Substitutions in a minibinder directed against a BrnT family toxin

The target was a BrnT family toxin from Pseudomonadota.

Target sequence: MEIEFDSDKRDKTLTERGMDFARAGEVFAGRHFTAEDTREDYSEPRHITVGKLDGRMVVMVWTPRGEARRIISMRKANEREQARYAHRLD

Starting 84-residue binder: MEELAKKLAKDPKLFKKLEKAYDIMDKNGPGKKVDKKEFKKARKTIEDILEELSGKPYKSDDGDPDDTYYDADELIEAVKKLLQ

Backbone model:
Amino acid sequence: MEIEFDSDKRDKTLTERGMDFARAGEVFAGRHFTAEDTREDYSEPRHITVGKLDGRMVVMVWTPRGEARRIISMRKANEREQARYAHRLD
Amino acid sequence: MEELAKKLAKDPKLFKKLEKAYDIMDKNGPGKKVDKKEFKKARKTIEDILEELSGKPYKSDDGDPDDTYYDADELIEAVKKLLQ
């Protein structure tokens, strides 16, 4: 699985949140679940993945690019999300 | 973020408005049945509040609502700490 992203957005997210898009493959390789992102009418399909990075629950938004996945955002899960989804990642 | 939290701690009506909108975004999260109309309205409410507090236009990268959700969550937690 190949990971793609906008390099400026990757750098901004790493600086502001401590989250590195380049490590998304580690999240997909571990315990995770994915749902379709239907919160808005996007011009292309978007998906939301909840998984772990360095033992912490993270939330990623991404879109398919052939065999690659383009990362749109990555953030830590808040306390509500951790409580809500922990059993999905056991 | 601490400066915005101090402003919001002094405005309980605005803080309640932020919390209600945040709760609406939260219930439309991953794996849940989504109401796009209420989600969009809640997102706009949060973004308008963030603009009012900062004095700057609010802009999520790539139109991603998770930026708005993340920023609201951080701000609400900061306000709660000030009000303890």

All structures and changes in binding were predicted computationally, not measured in the laboratory.

The first candidate combined R43L and E74Q. Binder Arg43 (helix 3) and Glu74 (helix 4) had formed salt bridges with target Glu40 and Lys76, respectively. The pair was evaluated for its effect on binding, and the prediction was neutral, so the starting design remained the parent. Leu43 only grazed Glu40 and Gln74 had no stable partner, suggesting that neither bridge was essential.

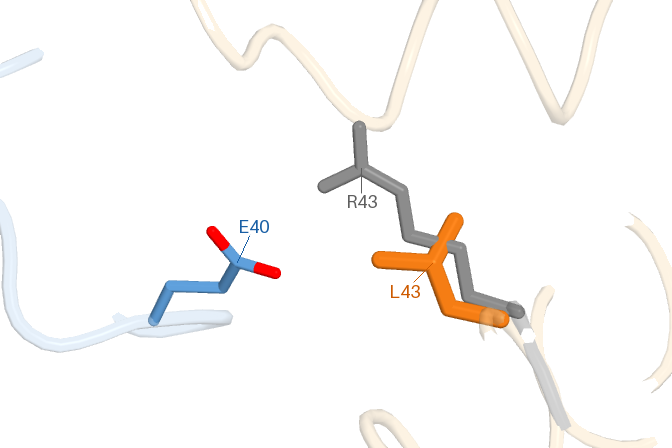
R43L beside target Glu40, with the old side chain in gray, the new one in orange and the target in blue. In every panel, a dashed line is a polar contact in that particular model; the description keeps to bonds found in a majority of the models.

P30Y and D66W altered a loop proline lying against target Ile48, Val50 and Tyr85 and a helix 4 aspartate paired with target Arg39 and Arg75. The variant's predicted affinity was maintained, and the parent stayed. Tyr30 kept the proline's contacts and hydrogen-bonded to target Glu81, whereas Trp66 lost both bridges. Binder Asp67 took up Arg75, so gains may have offset losses.

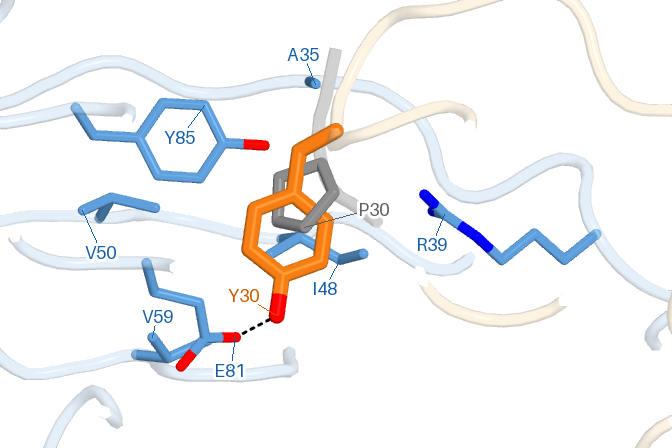
P30Y among target Arg39, Ile48, Val50, Val59, Glu81 and Tyr85.

G63Y and D64H lay in the loop before helix 4, where Gly63 had made little contact and Asp64 had touched target Ile72 and hydrogen-bonded to Ser73. For modelled binding, the pair was neutral and was not kept. Tyr63 scarcely reached the target, while His64 hydrogen-bonded to target Asp37 and Tyr42, perhaps compensating for contacts lost by binder Asp61 and Asp62.

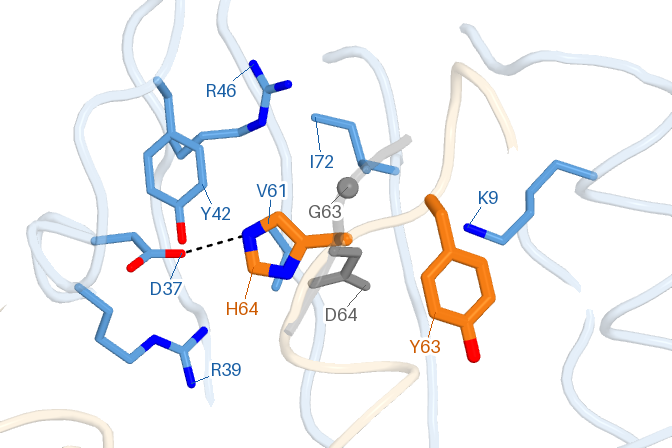
G63Y and D64H with target Lys9, Asp37, Tyr42, Val61 and Ile72.

F39Y and Y70E replaced two aromatic residues: Phe39 (helix 3) had rested on target Arg39 and Glu40, and Tyr70 (helix 4) on target Arg17, Arg75 and Lys76. The computed effect on binding was unfavorable. Tyr39 preserved its contacts, while Glu70 formed a salt bridge with Arg17 but left Lys76. The added charge may have been a poor exchange for a ring's broad packing surface.

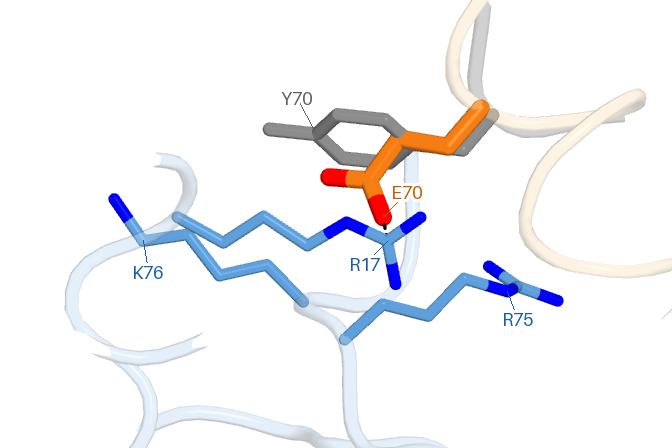
Y70E with target Arg17, Arg75 and Lys76.

V34Y and D61Q changed two loops, where Val34 had touched target Arg39, and Asp61 had touched target Lys9 and paired with Lys12. Predicted affinity decreased. Tyr34 gained hydrogen bonds to target Thr38, but Gln61 lost Lys12, and binder Tyr22 and Tyr69 lost some packing. The bulk at position 34 may have shifted the binder.

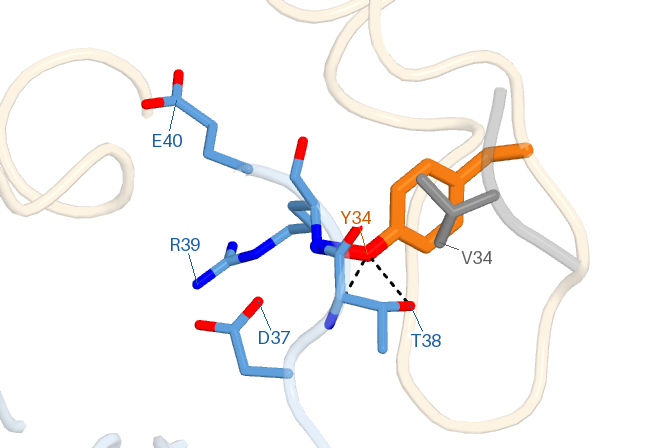
V34Y beside target Asp37, Thr38, Arg39 and Glu40.

D23A (helix 2) and E74L (helix 4) removed carboxylates that had paired with target Arg80 and Lys76, respectively. For predicted binding, the combination was neutral, and the parent was retained. Neither new residue held a lasting contact, which suggested that these bridges contributed little, as is common for solvent-exposed ion pairs.

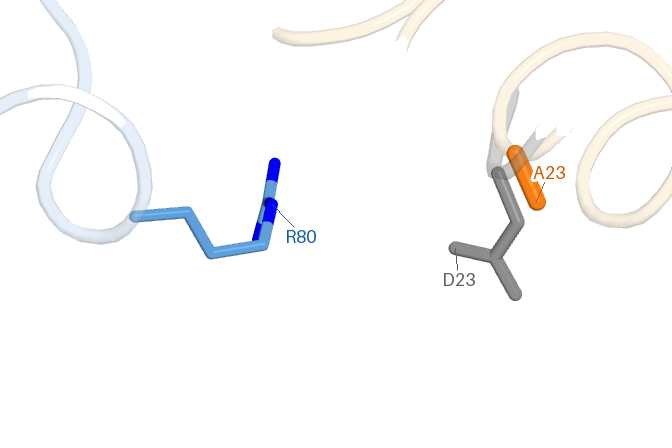
D23A opposite target Arg80.

F39I and D73E changed the binder ring lying on target Arg39 and Glu40 and a helix 4 aspartate touching target Asn78. When binding was modelled, the call was unfavorable. Glu73 still reached Asn78, but Ile39 retained only Arg39. A shorter, branched side chain may have covered this loop less well, although the substitutions were not tested separately.

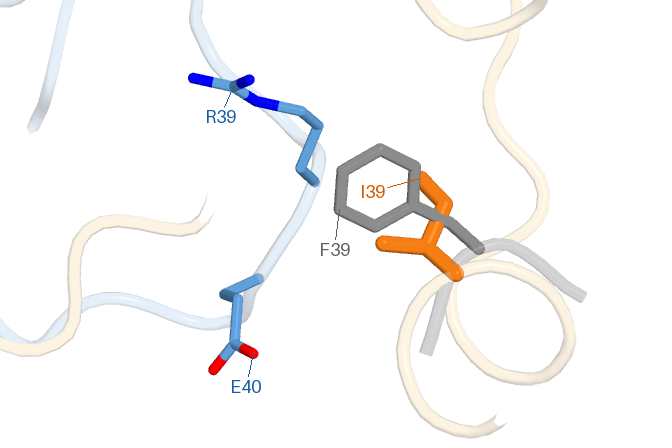
F39I against target Arg39 and Glu40.

D26H was paired with E77K. Binder Asp26 (helix 2) had bridged target Arg80 and Arg84, while Glu77 (helix 4) had no persistent target contact. Predicted affinity increased, and this candidate became the parent. His26 lay against target Arg80, Glu81 and Arg84 and hydrogen-bonded to Arg84, while Lys77 remained unengaged. Either the new packing or the change in overall charge could have been responsible.

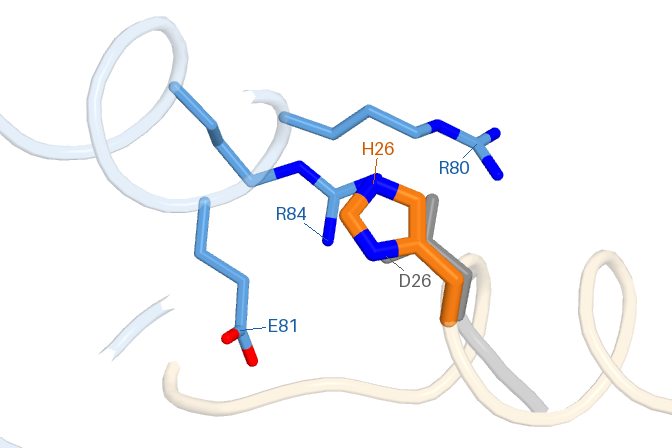
D26H with target Arg80, Glu81 and Arg84.

H26D and K32L reverted that histidine and replaced a loop lysine that had lain against the like-charged target Arg84. For predicted binding, the pair was beneficial, giving a new parent that retained Lys77. Asp26 recovered both salt bridges, though close to the negative target Glu81, and Leu32 kept the contact with Arg84. Relief of charge repulsion at position 32 was a plausible contributor, and the histidine appeared dispensable.

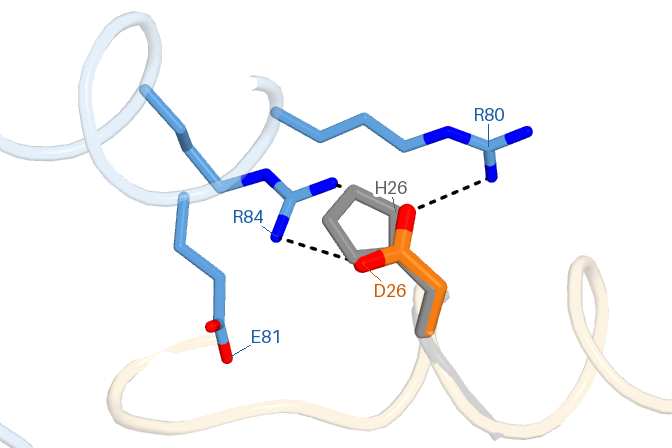
H26D with target Arg80, Glu81 and Arg84.

Y22F and F39Y removed one hydroxyl and added another. Binder Tyr22 (helix 2) had hydrogen-bonded to target Asn78 and touched Arg80, while Phe39 had covered target Arg39 and Glu40. The computed effect on binding was neutral, and neither was adopted. Phe22 kept only Arg80, and Tyr39 only Arg39. Binder Asp73 and Lys40 took up Asn78 and Glu40, respectively, possibly making up the difference.

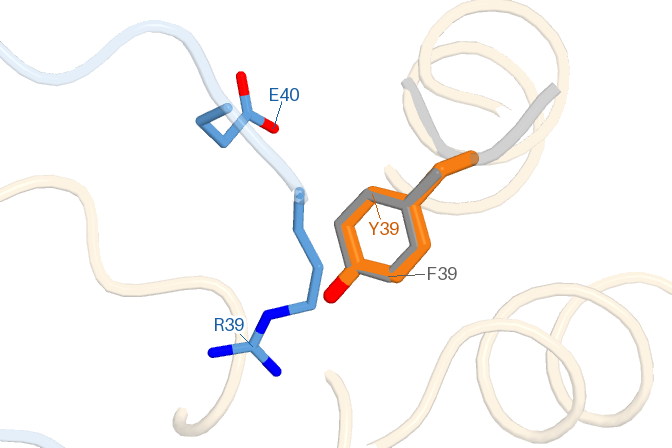
F39Y beside target Arg39 and Glu40.

D61E and D67F changed the loop aspartate contacting target Lys9 and Lys12 and a helix 4 aspartate paired with target Arg17. The variant's modelled affinity decreased. Glu61 preserved its contacts, whereas Phe67 lay against Lys9 and Arg17 without a salt bridge. Loss of that charge pair was the likelier cause, though it was not isolated.

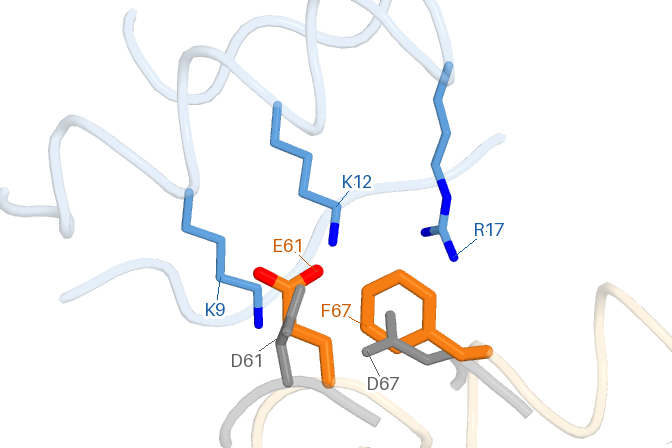
D61E and D67F with target Lys9, Lys12 and Arg17.

D61I and D62N neutralized adjacent loop aspartates that had bridged target Lys12 and Lys9, respectively; Asp62 had also made a backbone hydrogen bond with target Arg46. For computed binding, the pair was beneficial and was carried forward. Ile61 lay along the target helix at Lys12, Thr13 and Glu16. Asn62 hydrogen-bonded to target Lys9 and Thr13 and touched Ile72, and binder Asp64 gained a bridge to Arg46. Packing and hydrogen bonding apparently suited this surface better than the original ion pairs.

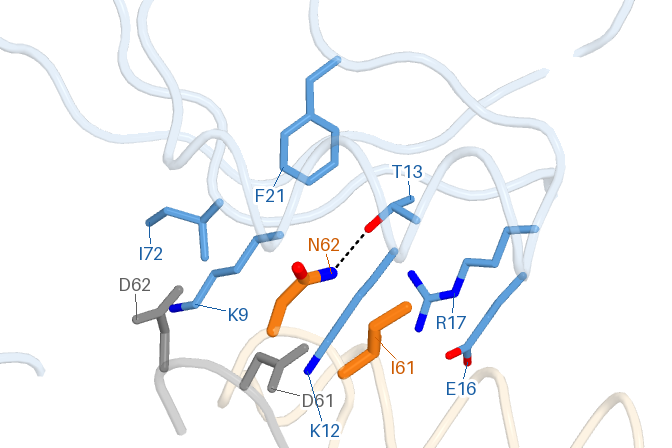
D61I and D62N near target Lys9, Lys12, Thr13, Glu16 and Ile72, with the old binder overlaid on the new pose.

D64L was combined with D73N. Binder Asp64 had paired with target Arg46 and touched Ile72 while lying near the like-charged Asp37, and binder Asp73 had touched target Asn78. The prediction for binding was unfavorable. Asn73 kept its contact, and Leu64 met target Val61 and Ile72 but lost the bridge, while nearby binder residues also shed contacts. Given the earlier tolerance of histidine, position 64 may have needed a polar group.

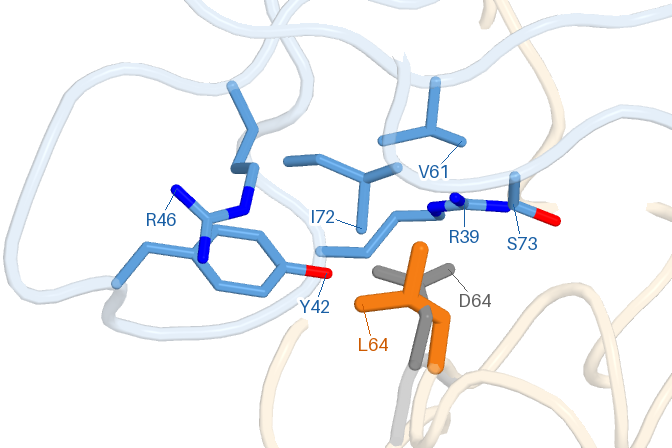
D64L among target Tyr42, Arg46, Val61, Ile72 and Ser73.

D23N and K36M altered the aspartate paired with target Arg80 and a helix 3 lysine that had touched target Thr38 and bridged Asp41. Predicted affinity was maintained, and the parent was unchanged. Asn23 hydrogen-bonded to Arg80 and Met36 rested on target Glu40 and Asp41, so uncharged contacts seemed adequate at both sites.

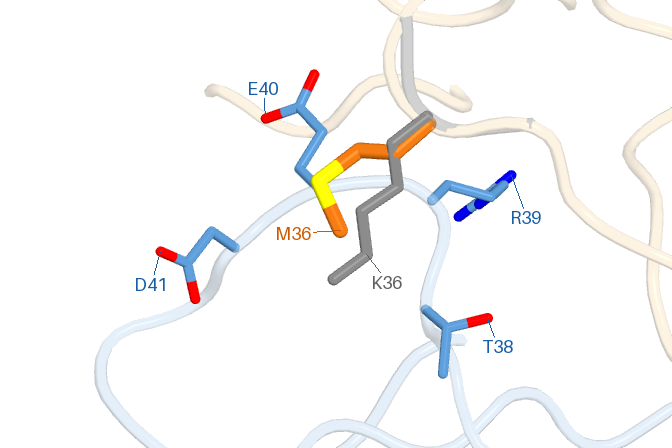
K36M beside target Thr38, Arg39, Glu40 and Asp41.

D26E and Y70D lengthened the binder aspartate bridging target Arg80 and Arg84 and removed the ring lying on target Arg17 and Arg75. For predicted binding, the pair was strongly detrimental. Glu26 kept both bridges and Asp70 paired with Arg17, but binder Ile61 slipped from target Thr13 and Glu16. As with Y70E, an acid appeared to replace the ring poorly, although Glu26 may have contributed.

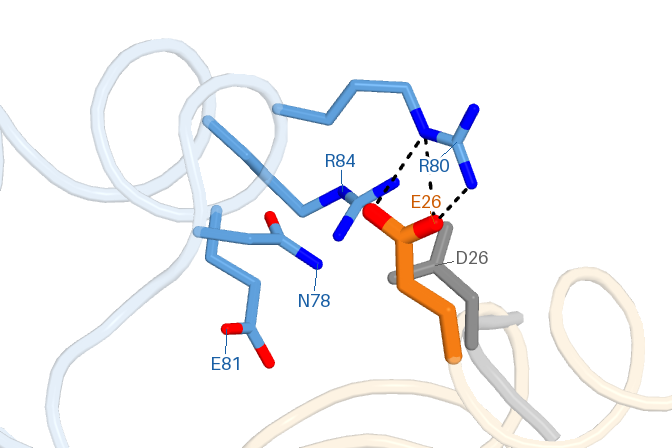
D26E with target Asn78, Arg80, Glu81 and Arg84.

P30F and V34Y enlarged two binder loop residues. Pro30 had nestled against target Phe33, Ile48, Val50 and Tyr85, and Val34 against target Arg39. Predicted affinity decreased sharply. Phe30 lost Phe33, and Tyr34 left Arg39 for a hydrogen bond to target Thr38. V34Y had now appeared in two unfavorable candidates, making it the likelier cause, but these modest contact changes did not explain the size of the loss.

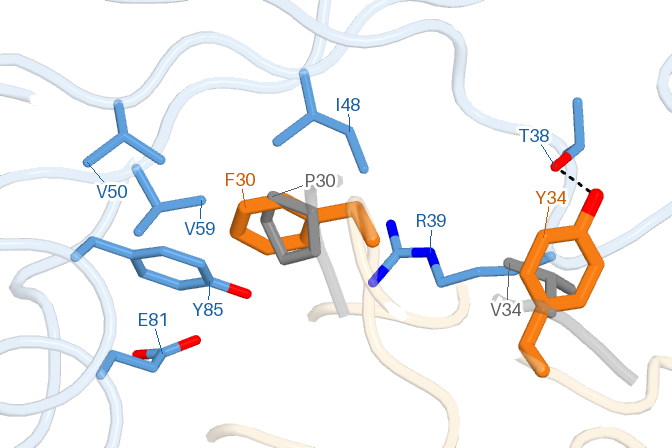
P30F and V34Y with target Thr38, Arg39, Ile48, Val50 and Tyr85.

The best design carried K32L, D61I, D62N and E77K, and was predicted to bind far better than the starting design, with a confidently modelled interface.

Final sequence: MEELAKKLAKDPKLFKKLEKAYDIMDKNGPGLKVDKKEFKKARKTIEDILEELSGKPYKSINGDPDDTYYDADELIKAVKKLLQ

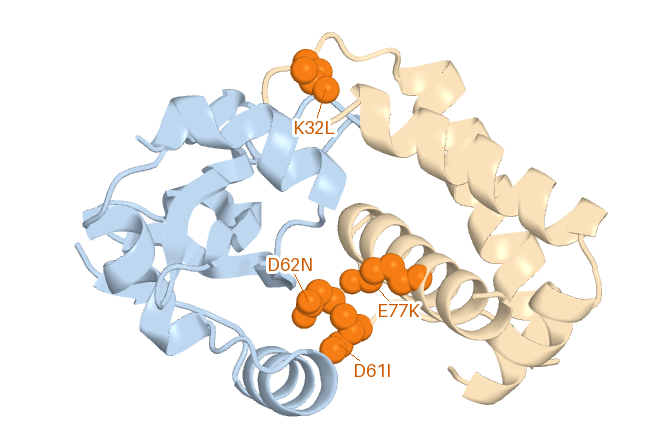
The final complex, with the target in pale blue, the binder in pale orange and side chains differing from the start as orange spheres.

Overall, the predictions favored a binder that met this target's basic residues with both acids and packing side chains, although paired substitutions left individual roles inferred. The best design placed Asp26 against target Arg80 and Arg84, Asp64 against Arg46 and Asp67 against Arg17. It laid aromatic rings at binder positions 39, 69 and 70 across target arginines, and Pro30 on the hydrophobic patch around target Ile48 and Val50. Uncharged residues were favored elsewhere: leucine at 32 beside target Arg84, and isoleucine at 61 with asparagine at 62 along the target helix spanning Lys9 to Glu16. Binder positions 23, 36, 43, 66 and 74 tolerated loss of their charge. The predictions argued against an acid at 70, tyrosine at 34 and, more tentatively, isoleucine at 39, a positive charge at 32, hydrophobic residues at 64 or 67, and replacement of Asp73.